# Reading a nanobody interface, one substitution at a time

Our target is a sugar metabolism cluster protein from Halobacteria, or possibly one domain of it. The site we care about is one face of a helix near the end of the chain, together with neighboring strand and loop residues.

Here is the target sequence: MAGPLELNRAVPGGRVEMFAILDASYPGGWFYRFQYYHPEDGEILRYDNAHDDDTLGNHHRHVADGEDTALAFQSLVAHVSLFFTEIARIIEETPHD

The binder is a nanobody of 124 residues, and it starts out like this: EVQLVESGGGVVQPGRSLRLSCAASGFLFSLTLMHWVRQAPGKGLEWIGNIIAEFPPLYNPSLKSLVTISRDDSTNTLYLQMNSLRAEDTAIYYCARSRGAGKNTQSLGSIASWGKGTLVTVSS

Co-folded model of the target and the binder:
Amino acid sequence: MAGPLELNRAVPGGRVEMFAILDASYPGGWFYRFQYYHPEDGEILRYDNAHDDDTLGNHHRHVADGEDTALAFQSLVAHVSLFFTEIARIIEETPHD
Amino acid sequence: EVQLVESGGGVVQPGRSLRLSCAASGFLFSLTLMHWVRQAPGKGLEWIGNIIAEFPPLYNPSLKSLVTISRDDSTNTLYLQMNSLRAEDTAIYYCARSRGAGKNTQSLGSIASWGKGTLVTVSS
Repeated sequence: MAGPLELNRAVPGGRVEMFAILDASYPGGWFYRFQYYHPEDGEILRYDNAHDDDTLGNHHRHVADGEDTALAFQSLVAHVSLFFTEIARIIEETPHD
Repeated sequence: EVQLVESGGGVVQPGRSLRLSCAASGFLFSLTLMHWVRQAPGKGLEWIGNIIAEFPPLYNPSLKSLVTISRDDSTNTLYLQMNSLRAEDTAIYYCARSRGAGKNTQSLGSIASWGKGTLVTVSS
């Protein structure tokens, strides 16, 4: 694949936007940002590695109404799978009808 | 209830191709890392590969040139295309759903649910 990997999809409770591109200068060999958000209520969950954090390190997890946490990075696929699993859990815990 | 139902198995001559399907229900398929695994008679389980979203599939290096994994999120269906089949490809082929929390996505330990399998017999 010549360009970046991208996904932008509607899902229950909001939208998912994902961006990843191979870049050896970033932790794990990828620059990435995964977001799950409600268009009117804002960000619900985000994984990124945009910058180093003294407390969280290289790979970050941000959740609405919760503490930011560090992530271990194994591979892009594992990271995507973890992100989607969290979204599925959030959807299950917040039914909308 | 999670259901994974494989189909498309059967008896096929060596050198032929075969496409297996896995119908999925009871979970958010479009948000799930999915796997194919096989077990030849008298052998252990062999991981074939996985796929998530629109990203390129990952494959067992020993099988990479022989298989293609794809998915259709609009029909909740996972596919395995197998080419140039050989007698050693005779196996029960399983569709599997990842638990998603494991650190090694190429490990059988990362699998939460299994289908019942579909038998492929490669025989002349």

Every structure and every change in binding you will see comes from a computational model that evaluates predicted interfaces, so nothing here is measured. Residues are numbered sequentially along each chain, with no antibody numbering scheme.

The target's helix presents V77, V80, S81, F84, A88 and I91, with L5, L7 and R9 on a strand nearby. The nanobody meets this surface with its binding loops, CDR1, CDR2 and CDR3. Each candidate makes one substitution in the current lead, the best design so far, and is compared with it.

## CDR2, against helix and strand

We begin with A to F at position 53, where the binder's alanine rests against target F84. The candidate ranks about the same, so we keep alanine. The ring reaches target L7, R9, V11 and V16 as well as F84. Elsewhere, binder L31 picks up target V11, and binder G100 makes a backbone hydrogen bond to target T85. Perhaps the cost of accommodating the ring cancels what these contacts offer.

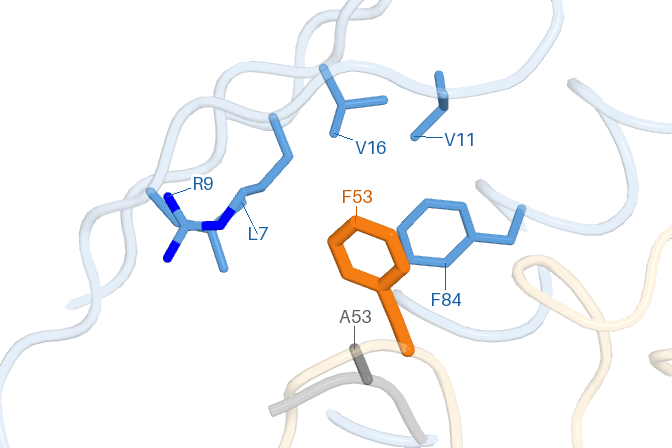
A to F at position 53, with the old side chain in gray, the new one in orange, and target L7, R9, V11, V16 and F84 in blue. Each close-up shows one of several predicted models, with close polar atoms joined by dashes; the description keeps to bonds found in a majority of the models.

Next door, we try I to V at position 52. This isoleucine lies against V80, S81 and F84 of the target's helix. Valine ranks worse, and the model cannot place the candidate with confidence. Valine is just one carbon smaller, so the likely loss is a snug fit.

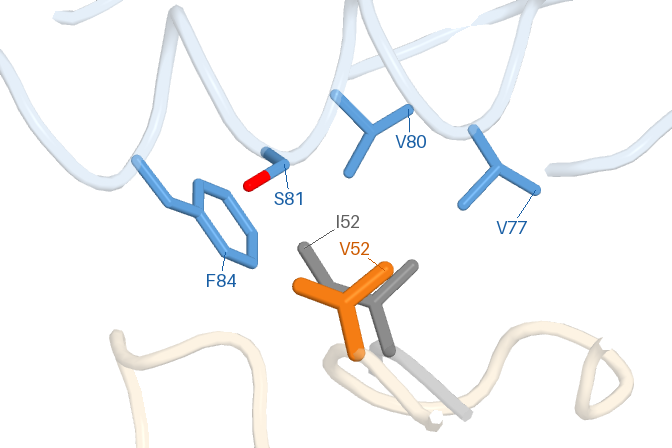
I to V at position 52, with target V77, V80, S81 and F84.

Now take E to R at position 54, where the glutamate forms a salt bridge with target R9. This substitution is predicted to diminish binding greatly. We have no reliable structure, but reversing the charge plausibly turns an attraction into repulsion between arginines.

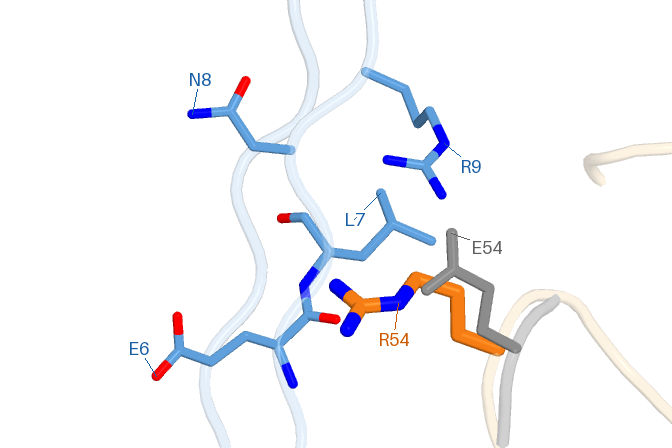
E to R at position 54, overlaid on the earlier design's pose, with target E6, L7, N8 and R9.

Back at the isoleucine that meets target V80, S81 and F84, we try I to W at position 52. The candidate ranks far lower, and its placement is uncertain. Tryptophan is probably too bulky here. Together with valine, it suggests a space closely matched to isoleucine.

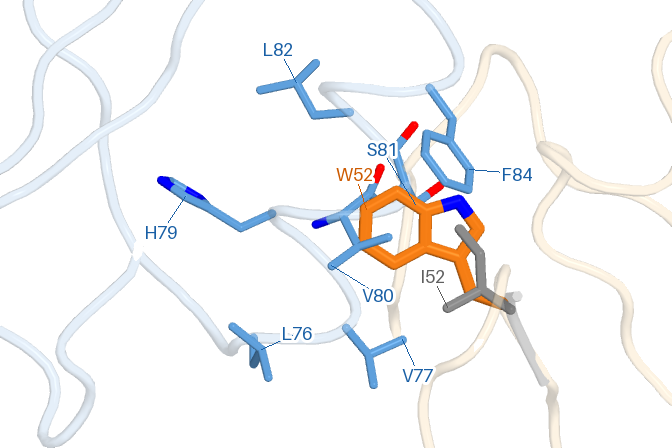
I to W at position 52, overlaid on the earlier design's pose, with target helix residues including V80, S81 and F84.

Consider N to T at position 50, an asparagine that only grazes target V77. It ranks far worse, with no trustworthy pose. So slight a contact does not explain the drop, though asparagine may help hold the loop in shape.

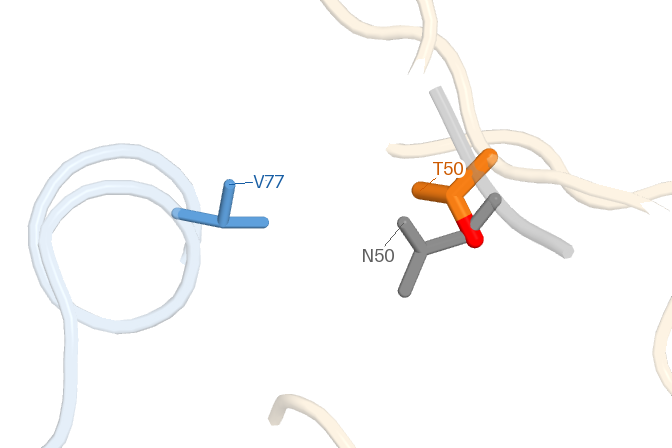
N to T at position 50, beside target V77.

## The hydrophobic face under CDR1 and CDR2

In CDR1, we make L to M at position 31, where leucine leans on target F84. The candidate is predicted to bind more weakly, and its contacts cannot be assigned reliably. Methionine is also hydrophobic, so its longer, more flexible shape may be the difficulty. The starting design is still the current lead.

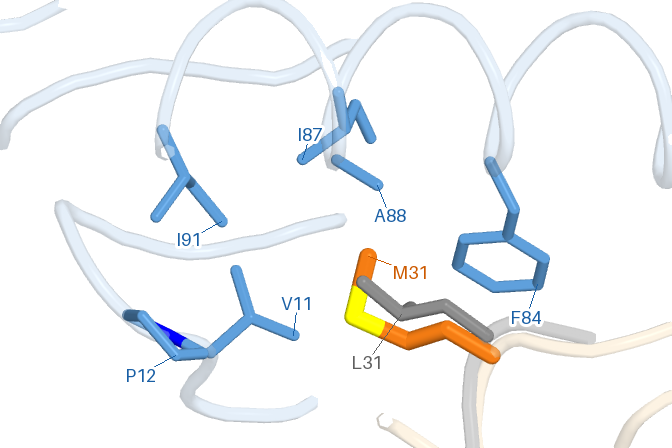
L to M at position 31, with target V11, P12, F84, I87, A88 and I91.

In CDR2, we make F to L at position 55. The phenylalanine touches target L5, M18 and V80. This candidate ranks better and becomes the current lead. Leucine keeps target L5 and V80, gives up M18, and adds L76 and V77. It seems that the smaller, branched side chain nestles more comfortably against the start of the helix.

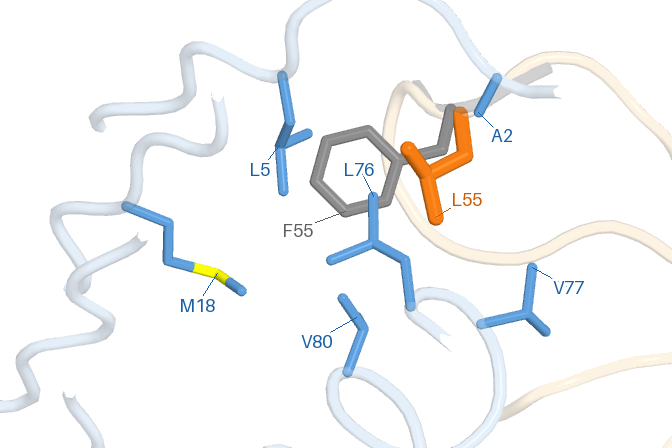
F to L at position 55, with target A2, L5, M18, L76, V77 and V80.

Toward the other end of the helix comes L to W at position 28, where leucine covers target A88 and I91. The ranking is essentially unchanged, and leucine stays. Tryptophan holds those contacts and also reaches target P12. This position probably lies at the rim, where extra bulk fits but earns little.

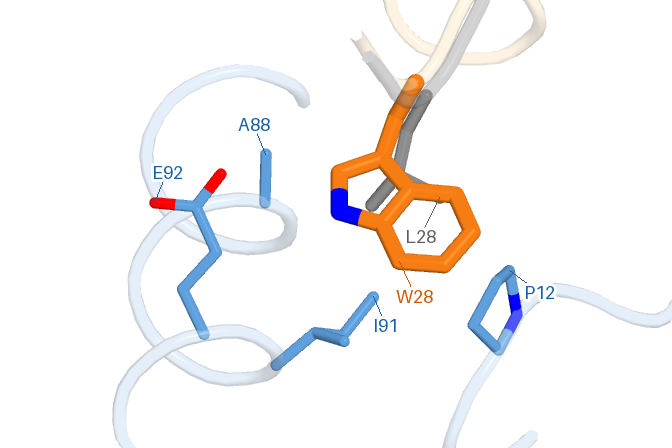
L to W at position 28, with target P12, A88, I91 and E92.

We return to the alanine against target F84, with A to P at position 53. Predicted binding falls sharply, and no dependable pose emerges. Proline restricts the backbone and removes an amide hydrogen, either of which could distort CDR2.

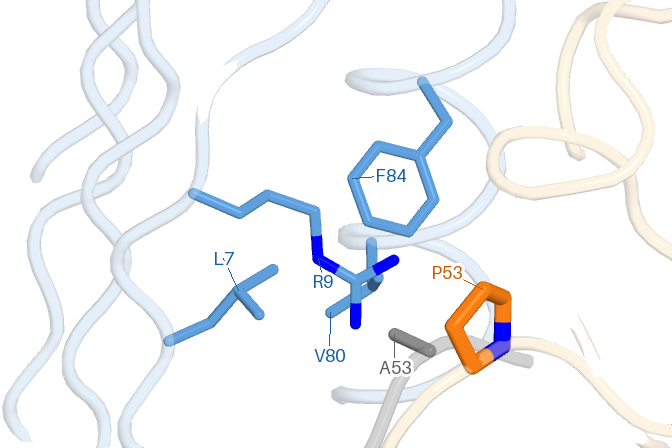
A to P at position 53, with target L7, R9, V80 and F84.

Here is I to W at position 52 again, now with leucine at binder position 55. The isoleucine still contacts target V80, S81 and F84. Once more the candidate ranks far worse and cannot be placed confidently. Apparently the smaller neighbor does not free enough room for tryptophan.

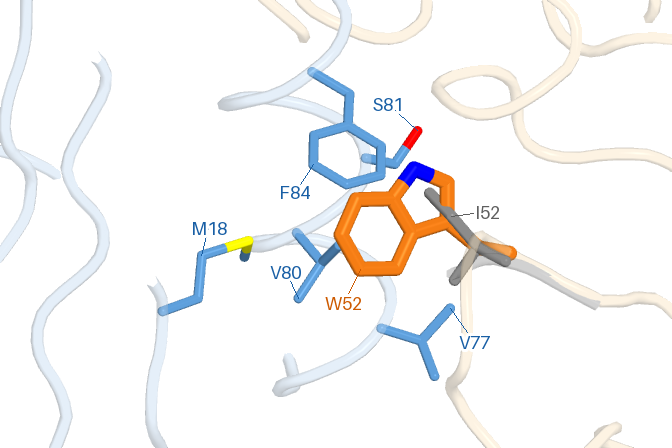
I to W at position 52, overlaid on the earlier design's pose, with target M18, V77, V80, S81 and F84.

Our next candidate has L to S at position 33, a CDR1 leucine that sits on target V77 and S81. It is predicted to bind far more weakly, with no clear arrangement of the complex. A small, polar serine would presumably leave this stretch of helix poorly covered.

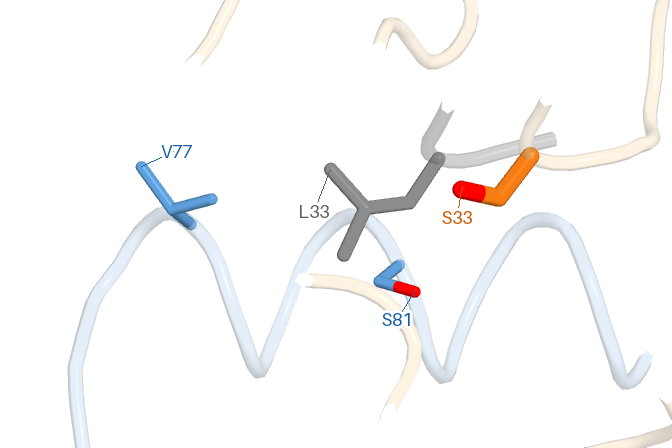
L to S at position 33, with target V77 and S81.

Then we have L to E at position 58, a CDR2 leucine that also touches target V77. This one ranks higher, and we carry it forward alongside L55. Glutamate still lies against target V77, while a backbone hydrogen bond from binder G100 to target S81 disappears. The contacts do not explain the gain. One possibility is that glutamate's carbon stem preserves the packing while its charged tip sits in water.

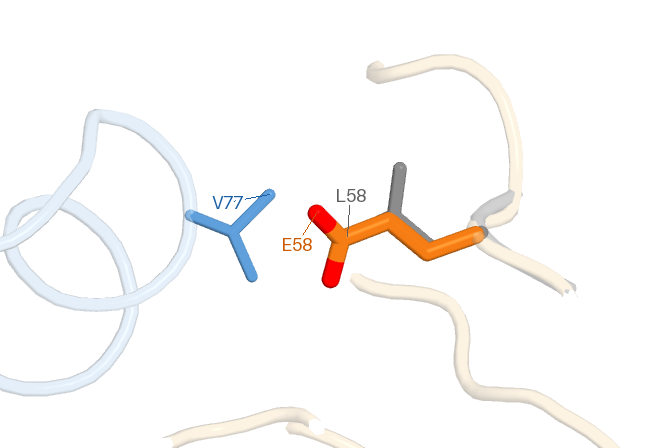
L to E at position 58, beside target V77.

Now look at L to Y at position 31. In the current lead, this leucine touches target F84, I87 and A88. Tyrosine ranks far lower. Its ring contacts target V11, F84, I87 and I91, and binder E54 gains target L7, but binder L28 loses target I91. The larger side chain may be crowding its neighbor and unsettling CDR1.

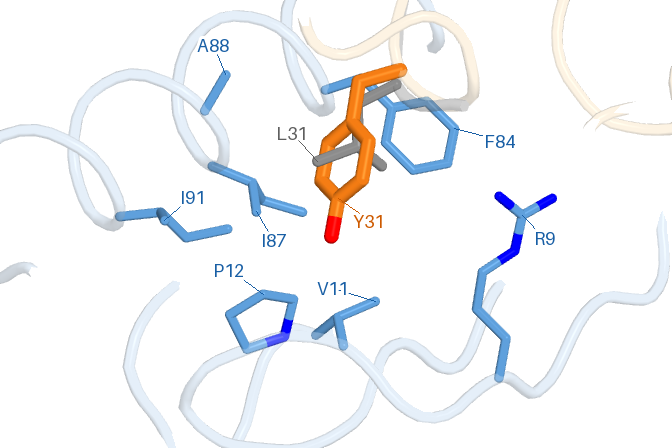
L to Y at position 31, with target R9, V11, P12, F84, I87, A88 and I91.

The same leucine, against target F84, I87 and A88, is replaced in L to D at position 31. The model predicts a large loss of binding and offers no firm pose. Burying a short, charged side chain on a hydrophobic patch is likely to be costly. With methionine and tyrosine in mind, we can infer that both leucine's shape and its nonpolar character matter.

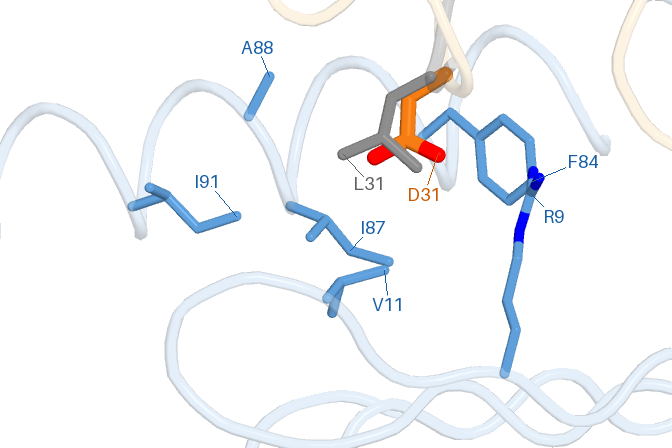
L to D at position 31, overlaid on the earlier design's pose, with target R9, V11, F84, I87, A88 and I91.

Next is A to L at position 53, the alanine beside target F84. The candidate ranks far worse. Leucine reaches target L7, M18, V80 and F84, but the CDR1 contacts shift: binder L28 trades target A88 and I91 for P12, and binder L31 loses target I87. Leucine may wedge the binder away from that end of the helix. Size alone is an unlikely explanation, since the flat phenylalanine was tolerated, although in an earlier lead.

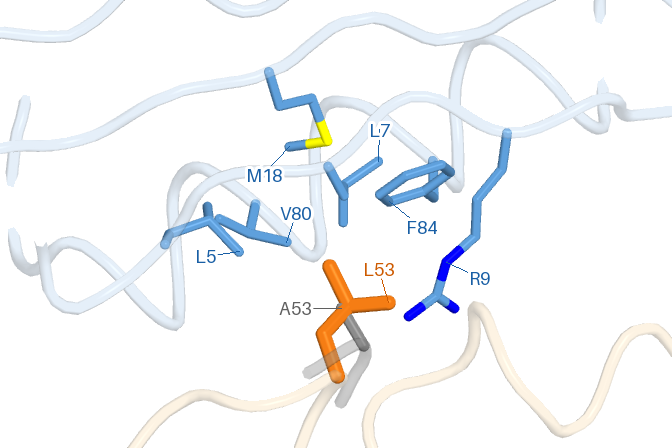
A to L at position 53, with target L5, L7, R9, M18, V80 and F84.

## CDR3 and the flank of the helix

In CDR3, we try S to D at position 98, where serine just brushes target S81. The substitution is predicted to boost binding, and it joins the current lead. Aspartate itself makes equally little contact with target S81. However, binder N104 gains a backbone hydrogen bond to target Q74, while binder L31 loses target I87 and binder T105 loses target V77. The benefit may therefore be indirect, through the way CDR3 settles.

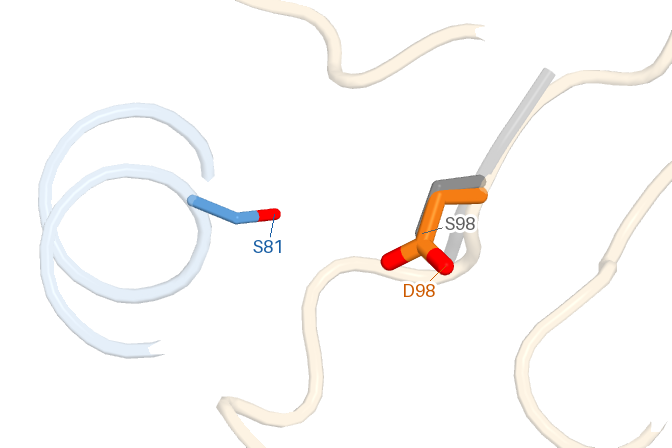
S to D at position 98, beside target S81.

Further along the loop is G to Y at position 102. The glycine makes only glancing contact with target Q74, A78 and L82. This candidate ranks lower, so glycine stays. Yet tyrosine lies against target A72, F73, Q74, H79 and L82, with hydrogen bonds to H79 and to the backbone of A72, F73 and Q74. Binder L31, E54 and T105 also gain target I87, L7 and V77, respectively. Against all that, binder N104 loses its hydrogen bond to target Q74. That loss, or strain from replacing a flexible glycine, may outweigh the additions.

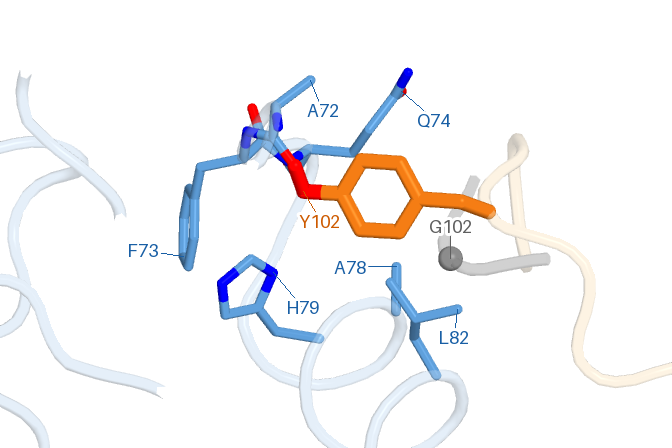
G to Y at position 102, with target A72, F73, Q74, A78, H79 and L82.

## The interface as a whole

The best design overall combines F to L at position 55, L to E at position 58 and S to D at position 98. It ranks far better than the start, and its interface is predicted with confidence.

Here is its sequence: EVQLVESGGGVVQPGRSLRLSCAASGFLFSLTLMHWVRQAPGKGLEWIGNIIAELPPEYNPSLKSLVTISRDDSTNTLYLQMNSLRAEDTAIYYCARDRGAGKNTQSLGSIASWGKGTLVTVSS

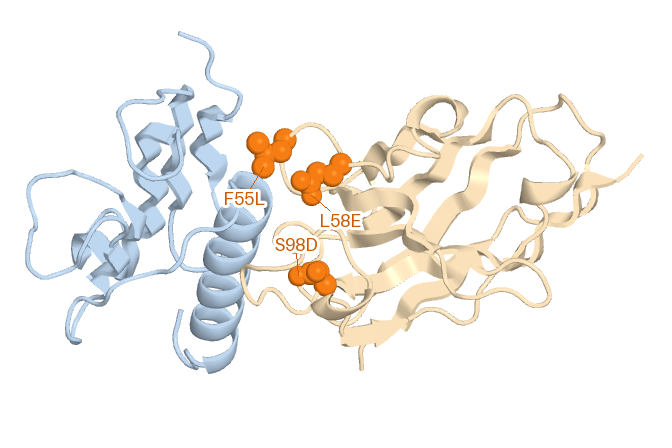
The whole final complex, with the target in pale blue, the binder in pale orange, and the side chains that differ from the start as orange spheres.

So what does this target want from a binder? The predictions favor closely fitted hydrophobic side chains along its helix. Binder L28 and L31 cover the end with target F84, A88 and I91. Binder L33 and I52 cover the stretch from target V77 to F84, and binder L55 bridges the helix and target L5. Position 28 also accepts tryptophan. At position 53 alanine is enough, and phenylalanine brings no advantage.

Around that core, the predictions favor polar and acidic residues on the binder: asparagine at 50, glutamate at 58 and aspartate at 98. They also prefer glutamate to arginine at 54, although in the final model target R9 takes its salt bridge from binder D73 in the framework, along with a backbone hydrogen bond from binder S30. In CDR3 they favor keeping glycine at 102, with binder N104 bonding to target Q74 and binder T105 resting on target A78.

They weigh against shrinking or enlarging binder I52, replacing L31, putting serine at 33 or threonine at 50, placing proline or leucine at 53, and bringing a positive charge up to target R9. On this surface, a side chain that fits while leaving its neighbors in place tends to rank higher than one that simply touches more.